The target was a bacterial DUF2283 domain-containing protein, or one domain of it: MMKVRYNREADIATLELNSKKIDHAQEAQNIIIHFSKDDEPVLLEILNASEFLTGITKATIRSTKEKAVKL

The starting binder was a 118-residue nanobody: QVQLQESGGGLVQAGGSLRLSCAASGTDSDDTYFGWYRQAPGKERELVAGIRGGRNIRYADSVKSRFTISRDNAKNTVYLQMNSLKPEDTAVYYCAAIPVEDLDEMYWGQGTQVTVSS

The predicted pose of the binder on its target:
């Protein structure tokens, strides 16, 4: 159902939530959410993905309790 | 059918400046990653600068503070301003594009030569 793709040349990851056509998008910091014309989320685009994913990985390796991890 | 055409290369003395342009067609620049890459003889192609969305910009460490990537969405054109050029910046510079709908497809221009003399 969900598809995850990563392009190393651009350092962009996408999470395809469904197969509807993309109509418009909203950008917040390093995340772009793409929507269908009915305003349903279709695709999540994560920019500078390696830095973002490194932070999550460090948190999952180090944490025995919930803590924020500095990037 | 994304098409990219680079221009603005040439011969320049060390310390000089050049501005490269990449005219794009066949894609919506608002939904497209653009990057500048370079390849010197005998070396692998490397990232120089990339731009996506309004403010998401990446630079190679070797060009930080000297090069500036920008774009003009009305003209569907991406620029690379290269200042304080060094002989080691000598390479063929390529524009590349990746539309968001197909992150596996990377489109390349034909390249423009930049030569920096001492």
């Amino acid at each position: 159902m969900m598809k995850v793709r990563y392009n190393r040349e651009a350092d962009i990851a996408t999470l395809e939530l469904n197969s509807k056509k993309i109509d418009h998008a909203q950008e917040a910091q390093n995340i772009i959410i793409h929507f269908s014309k009915d305003d349903e989320p279709v695709l999540l685009e994560i920019l500078n993905a390696s830095e973002f994913l490194t932070g999550i990985t460090k948190a999952t390796i180090r944490s025995t309790k919930e803590k924020a991890v500095k990037l | 059918q994304v098409q990219l055409q680079e221009s603005g290369g040439g011969l320049v003395q060390a310390g000089g400046s050049l501005r490269l342009s990449c005219a794009a067609s066949g894609t919506d620049s608002d939904d497209t990653y653009f990057g500048w890459y370079r390849q010197a003889p005998g070396k692998e192609r490397e990232l120089v600068a990339g731009i996506r969305g309004g403010r998401n910009i990446r630079y190679a460490d070797s060009v930080k503070s000297r090069f500036t990537i920008s774009r003009d969405n009305a003209k569907n054109t991406v620029y690379l301003q290269m200042n304080s050029l060094k002989p080691e910046d000598t390479a063929v510079y390529y524009c590349a594009a990746i539309p968001v709908e197909d992150l596996d497809e990377m489109y390349w221009g034909q390249g423009t030569q930049v030569t920096v003399s001492s």

The site lay mostly on the target's strands, mixing nonpolar I12, L43 and L47 with charged R5, E27 and E45, and included a loop bearing E9 and A10. The nanobody met it with all three CDRs and part of its framework. Numbering is sequential along each chain, and residues below are the binder's unless marked as the target's. All structures and binding outcomes were computational estimates, and none was measured.

## Trial 1: Y33N and L103Y

Together, Y33N and L103Y greatly reduced predicted binding relative to the starting design. In CDR1, Y33 had rested against target A10 and I12. In CDR3, L103 had nestled among target R5, Y6, N7, I12, A13 and T14, with a backbone hydrogen bond to target N7. The variant could not be placed reliably, so its contacts were unknown.

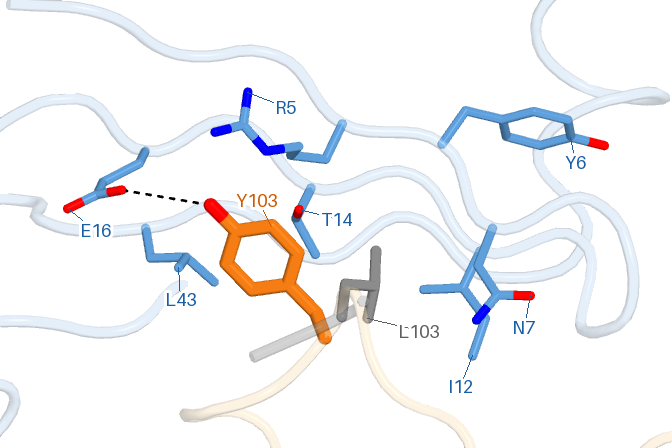
L103Y is shown with the old side chain gray, the new one orange, and target residues including R5, N7, I12 and T14 blue. These views use one predicted model apiece and draw its polar contacts as dashes; the text goes by what most predictions agree on, which may be fewer bonds.

## Trial 2: D31E and Y33H

With D31E and Y33H, the modelled interface deteriorated. The longer E31 reached target H34, but H33 kept only target I12 and lost A10. A smaller, more polar ring may have covered this nonpolar patch less well, although neither substitution was tested alone.

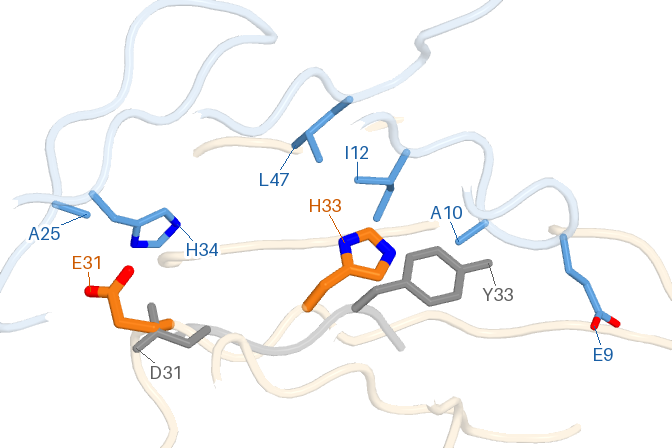
Y33H and D31E appear with target A10, I12 and H34.

## Trial 3: P99D

P99D improved predicted binding and became the current lead. Neither residue at this CDR3 position made a lasting target contact. Elsewhere, E101 met target I22 and framework W108 met target E9, while R58 lost its hydrogen bond to the target E9 backbone. Removing proline's constraint may have let the loop settle differently.

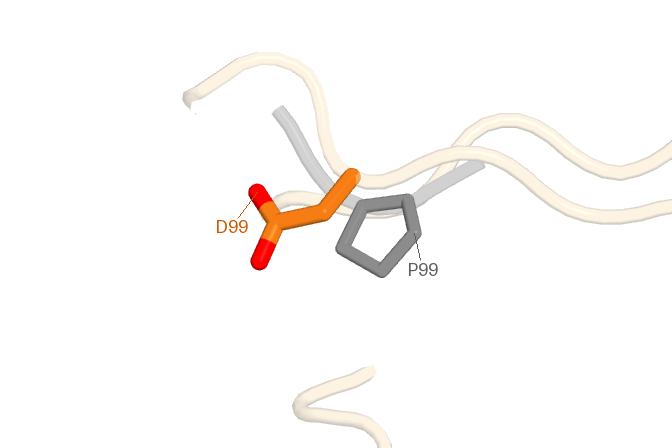
P99D is shown with no target residue near enough to draw.

## Trial 4: R52Y and D104E

Adding R52Y and D104E put the design far behind the current lead in the prediction. R52 in CDR2 had formed a salt bridge with target E45, and D104 in CDR3 another with target R5. No dependable pose emerged. Tyrosine removed a charge whereas glutamate kept one, making R52Y the likelier, but unproven, cause.

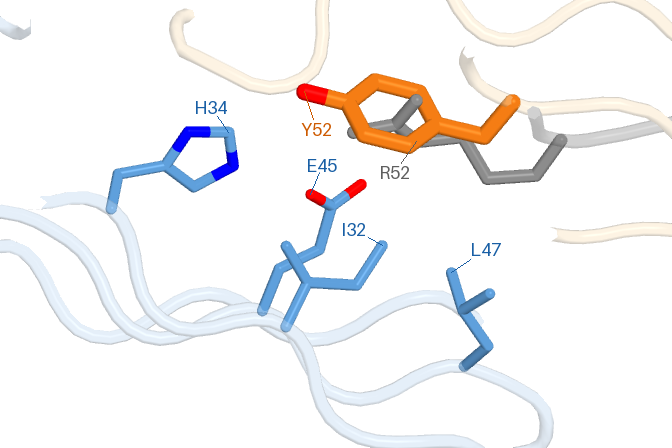
R52Y appears with target I32, H34, E45 and L47.

## Trial 5: L103I

L103I left predicted binding essentially unchanged and was not kept. Isoleucine lost contact with target I12 but preserved leucine's other packing and the backbone hydrogen bond to target N7. The pocket apparently tolerated different branching in an aliphatic side chain of the same size.

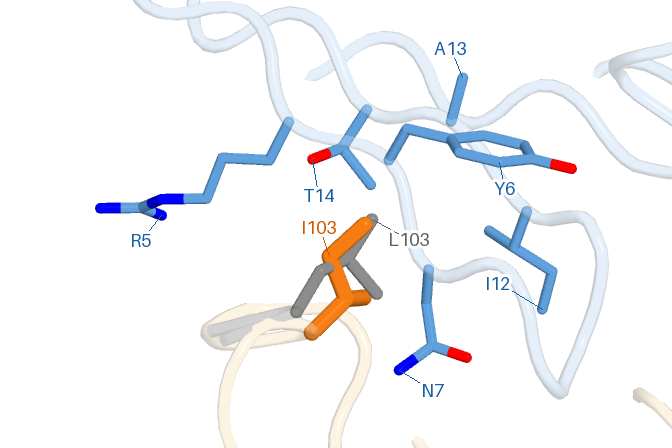
L103I is shown among target R5, Y6, N7, I12, A13 and T14.

## Trial 6: L103Y

On its own, L103Y gave a design predicted to bind more weakly. Tyrosine retained target I12 and T14 and hydrogen-bonded to target E45, but lost target R5, Y6, N7 and A13. The bulky ring probably fitted poorly where leucine had sat, and a new polar bond did not appear to compensate.

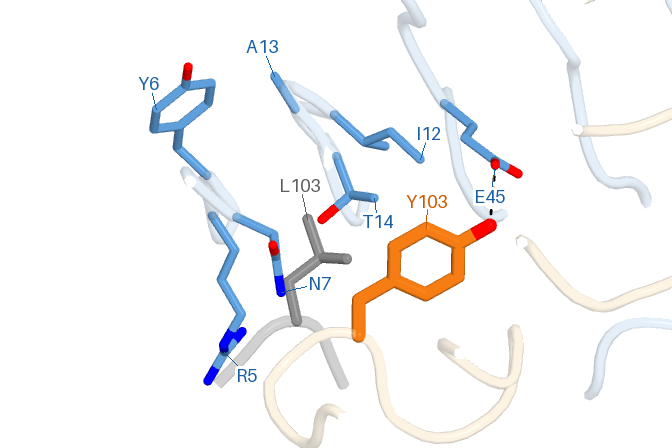
L103Y appears with target N7, I12, T14 and E45.

## Trial 7: Y33F

Y33F came out about level in the prediction, so the current lead kept tyrosine. Phenylalanine covered target A10 and I12 as before, and R58 gained a salt bridge with target D11. This suggested that the ring mattered more than its hydroxyl.

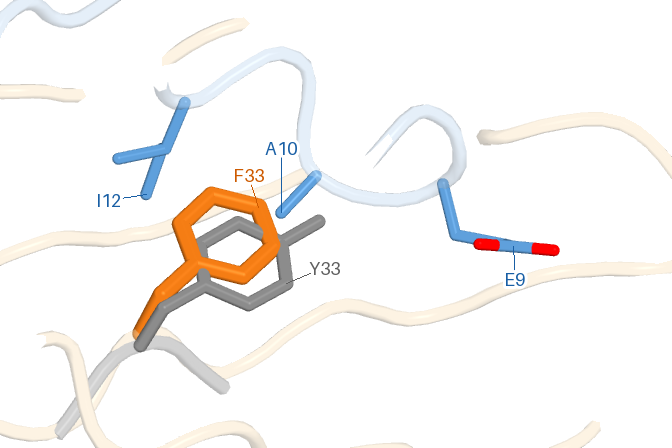
Y33F is shown beside target E9, A10 and I12.

## Trial 8: L103Y and M106L

Pairing L103Y with M106L sharply reduced predicted binding. Y103 again traded much of leucine's packing for target E45, though the backbone bond to target N7 survived. In CDR3, L106 lay against target E9 as methionine had. The larger drop than with L103Y alone implicated M106L in this pairing, but the contacts did not show why.

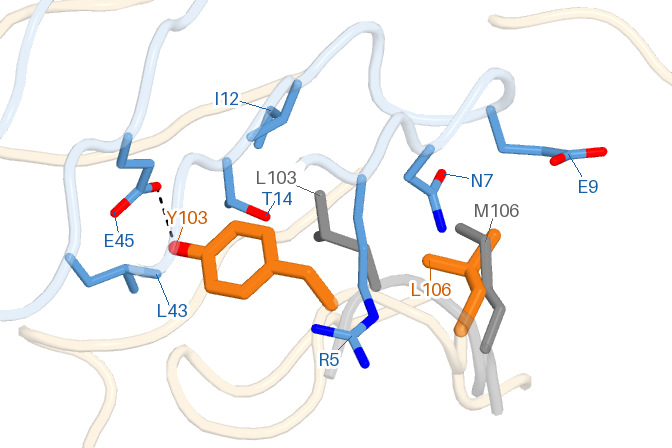
L103Y and M106L appear with target N7, E9, I12, T14 and E45.

## Trial 9: R58K and L103Q

R58K with L103Q made the nanobody much less likely to bind, by the model. In CDR2, K58 formed a salt bridge with target D11, which arginine had only grazed. Q103 hydrogen-bonded to target T14 and kept the backbone bond to target N7, but its packing shrank to T14 alone. Lost nonpolar contact plausibly outweighed the polar gains.

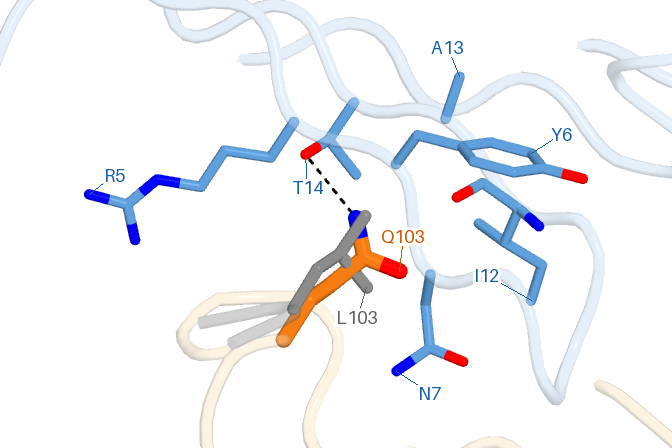
L103Q is shown among target R5, N7, I12 and T14.

## Trial 10: I98V and E101R

With I98V and E101R, the modelled interface improved, and both CDR3 substitutions joined P99D in the current lead. The shorter V98 only brushed target N7, where isoleucine had packed, and R101 touched target I22 as glutamate had. These contacts did not explain the gain. A positive charge may have suited the acidic surroundings, but neither substitution was isolated.

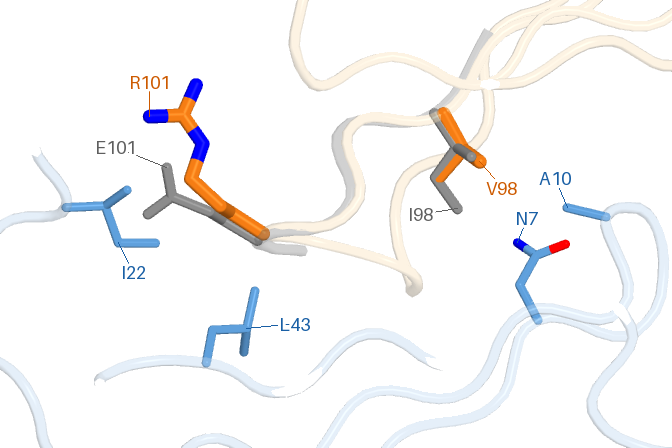
E101R and I98V appear with target N7, A10, I22 and L43.

## Trial 11: R52S

R52S fell far behind the new current lead in the prediction. Serine still touched target L47, but offered target E45 only a hydrogen bond in place of a salt bridge. The bridge between D104 and target R5 also disappeared. A short, neutral donor seemed a poor replacement for arginine's reach and charge.

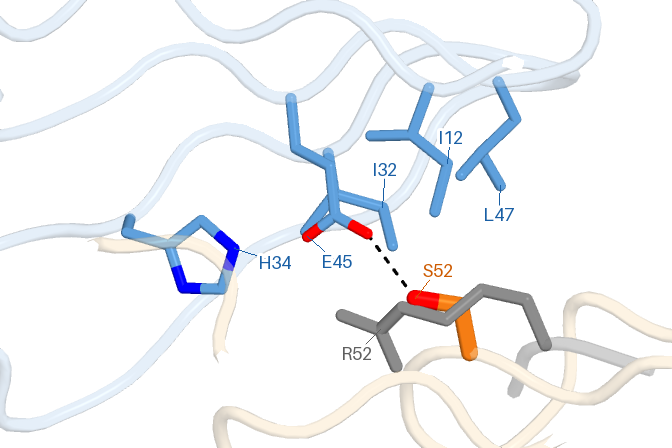
R52S is shown with target I32, H34, E45 and L47.

## Trial 12: Y33H and R58Q

Predicted binding dropped steeply with Y33H and R58Q. H33 retained target A10 and I12. R58 had hydrogen-bonded to the backbone of target E9 and A10 in the current lead, whereas Q58 bonded to target A10 and N48. Either the more polar ring or the altered hold on the target loop could have been responsible.

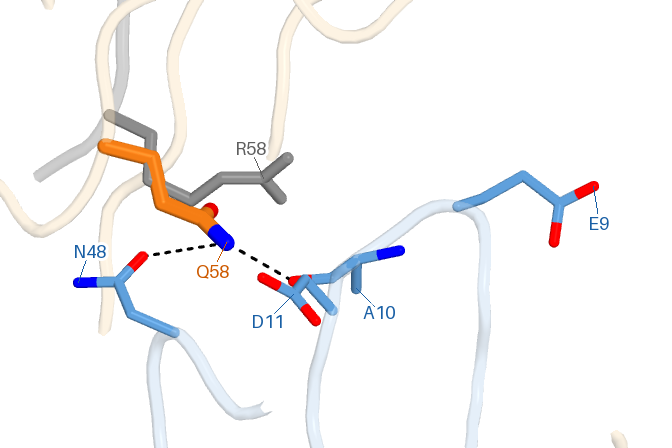
R58Q appears beside target E9, A10, D11 and N48.

## Trial 13: D31L and V100I

The variant carrying D31L and V100I was predicted to bind much more weakly. L31 lost aspartate's marginal contact with target H34. In CDR3, I100 spread beyond valine's partner, target E45, onto target I22, H34 and L43. Meanwhile R52 lost its salt bridge and Y33 left target I12, so the extra packing may have come at the expense of more useful contacts.

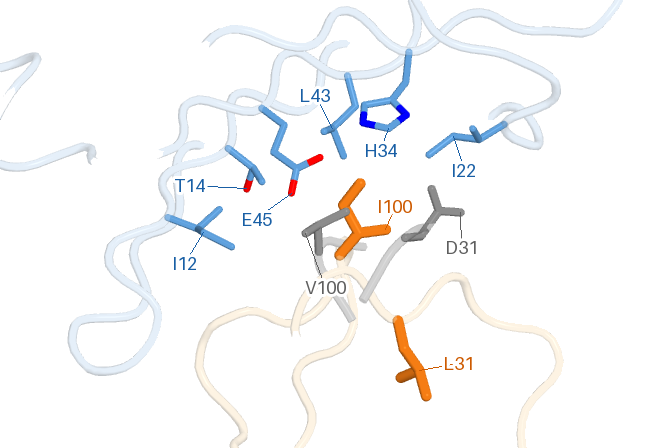
V100I and D31L are shown with target I22, H34, L43 and E45.

## Trial 14: M106K

M106K caused a large deterioration in the modelled interface. Lysine replaced methionine's packing against target E9 with a salt bridge. Framework Y37 switched its hydrogen bond from that glutamate's backbone to its side chain, and W108 lost contact with it. The new charge pair apparently did not repay disturbing this arrangement.

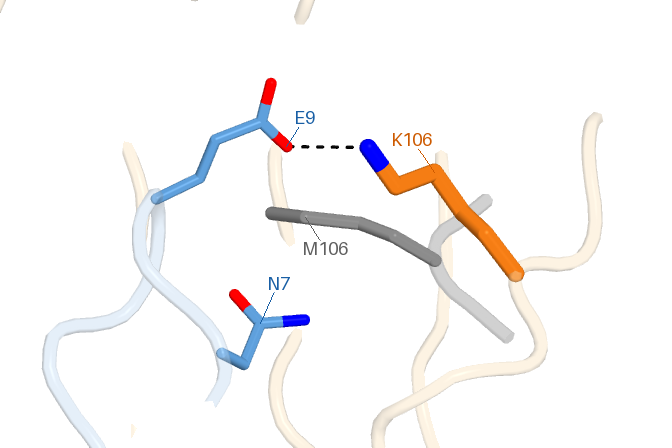
M106K appears beside target N7 and E9.

## Trial 15: R52L

R52L greatly reduced predicted binding. Leucine could in principle have preserved arginine's contact with target L47, but not its salt bridge with target E45. The variant's placement was too uncertain to interpret, though the outcome again pointed to a need for a long, positive side chain.

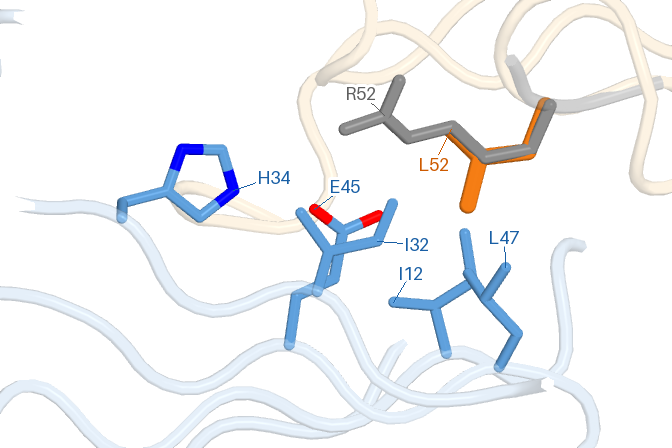
R52L, laid onto the earlier design's pose, is shown with target I32, H34, E45 and L47.

## Trial 16: Y33R

By the model, Y33R made binding far less likely. Arginine kept target I12, lost target A10 and formed a salt bridge with target E45, while R52 lost both target E45 and L47. The new arginine seemed to compete for an existing partner while giving up the ring's packing.

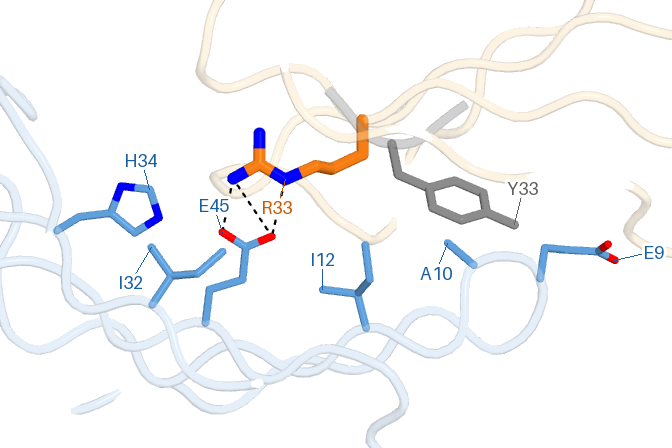
Y33R appears with target A10, I12 and E45.

## Trial 17: L103F and D104S

L103F and D104S together came out far behind in the prediction. Phenylalanine kept most of leucine's neighbours but lost target A13 and the backbone bond to target N7. Serine gave up the salt bridge to target R5 and found no stable partner. Both ring bulk and lost charge could have contributed.

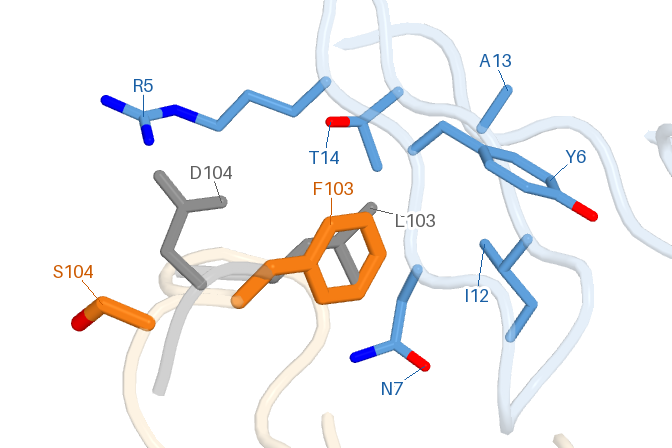
L103F and D104S are shown with target R5, N7, A13 and T14.

## Trial 18: Y33H and G54V

The modelled interface deteriorated severely with Y33H and G54V. H33 kept target I12 but left A10 and hydrogen-bonded to target E45, while R52 lost target L47. Position 54 had no persistent target contact before or after, so any cost of valine was probably indirect, perhaps through restricting the CDR2 backbone.

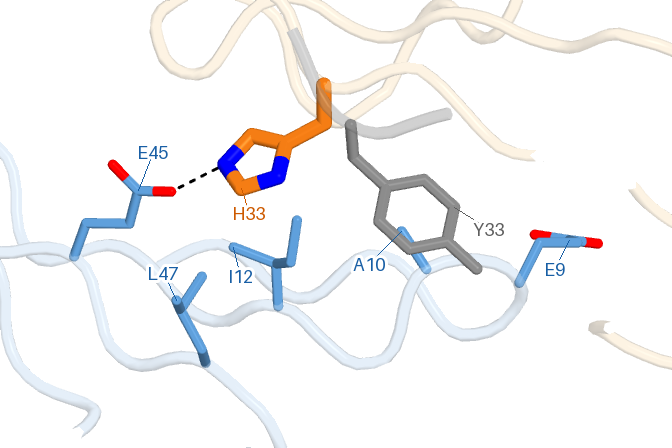
Y33H appears with target A10, I12, E45 and L47.

## Trial 19: R52S and R101S

Combining R52S and R101S strongly reduced predicted binding. S52 kept target L47 but lost E45, and S101 left target I22 and merely skimmed target L43. Since R52S alone had already caused a large drop, the effect of R101S remained unclear.

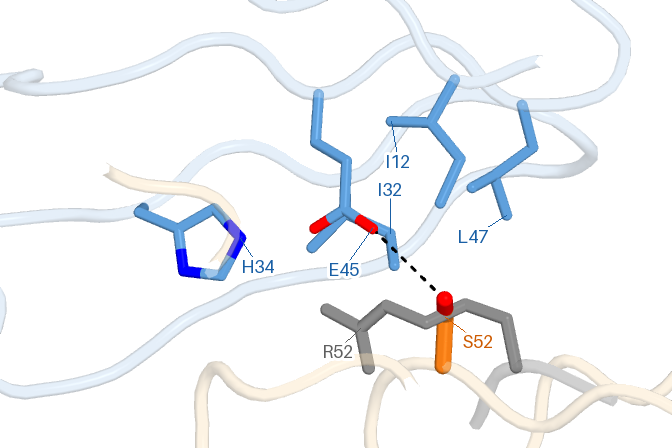
R52S is shown among target I12, H34, E45 and L47.

## The resulting design

The best design carried I98V, P99D and E101R: QVQLQESGGGLVQAGGSLRLSCAASGTDSDDTYFGWYRQAPGKERELVAGIRGGRNIRYADSVKSRFTISRDNAKNTVYLQMNSLKPEDTAVYYCAAVDVRDLDEMYWGQGTQVTVSS

It came out far ahead of the start in the prediction, with an interface modelled at moderate confidence.

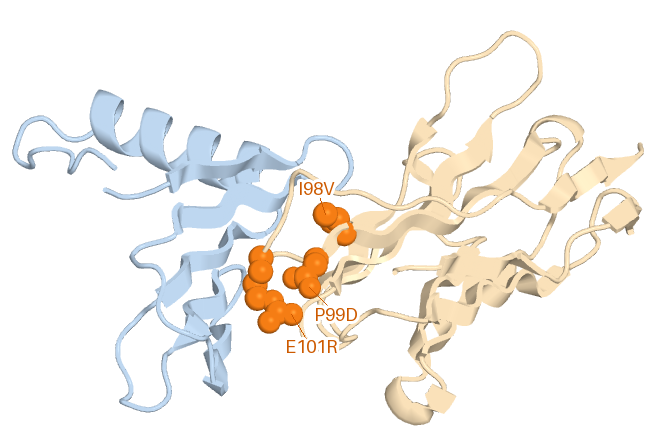
The whole complex is shown with the target pale blue, the binder pale orange, and the I98V, P99D and E101R side chains as orange spheres.

The predictions favored a medium-sized aliphatic residue, leucine or isoleucine, at position 103, against the target strands bearing N7 and T14. They favored arginine at 52, paired with target E45, and tyrosine or phenylalanine at 33, over target A10 and I12. Around target E9, they preferred methionine at 106, alongside Y37 and W108. R58, V100 and D104 also contacted the target, but were changed only in pairs, so the case for keeping each was less direct.

The predicted gains came from CDR3 positions outside this core: aspartate at 99, and valine at 98 together with arginine at 101. The predictions argued against aromatic or polar residues at 103, neutral residues at 52 and more polar replacements at 33. They also disfavored new salt bridges or extra bulk that displaced contacts already in place.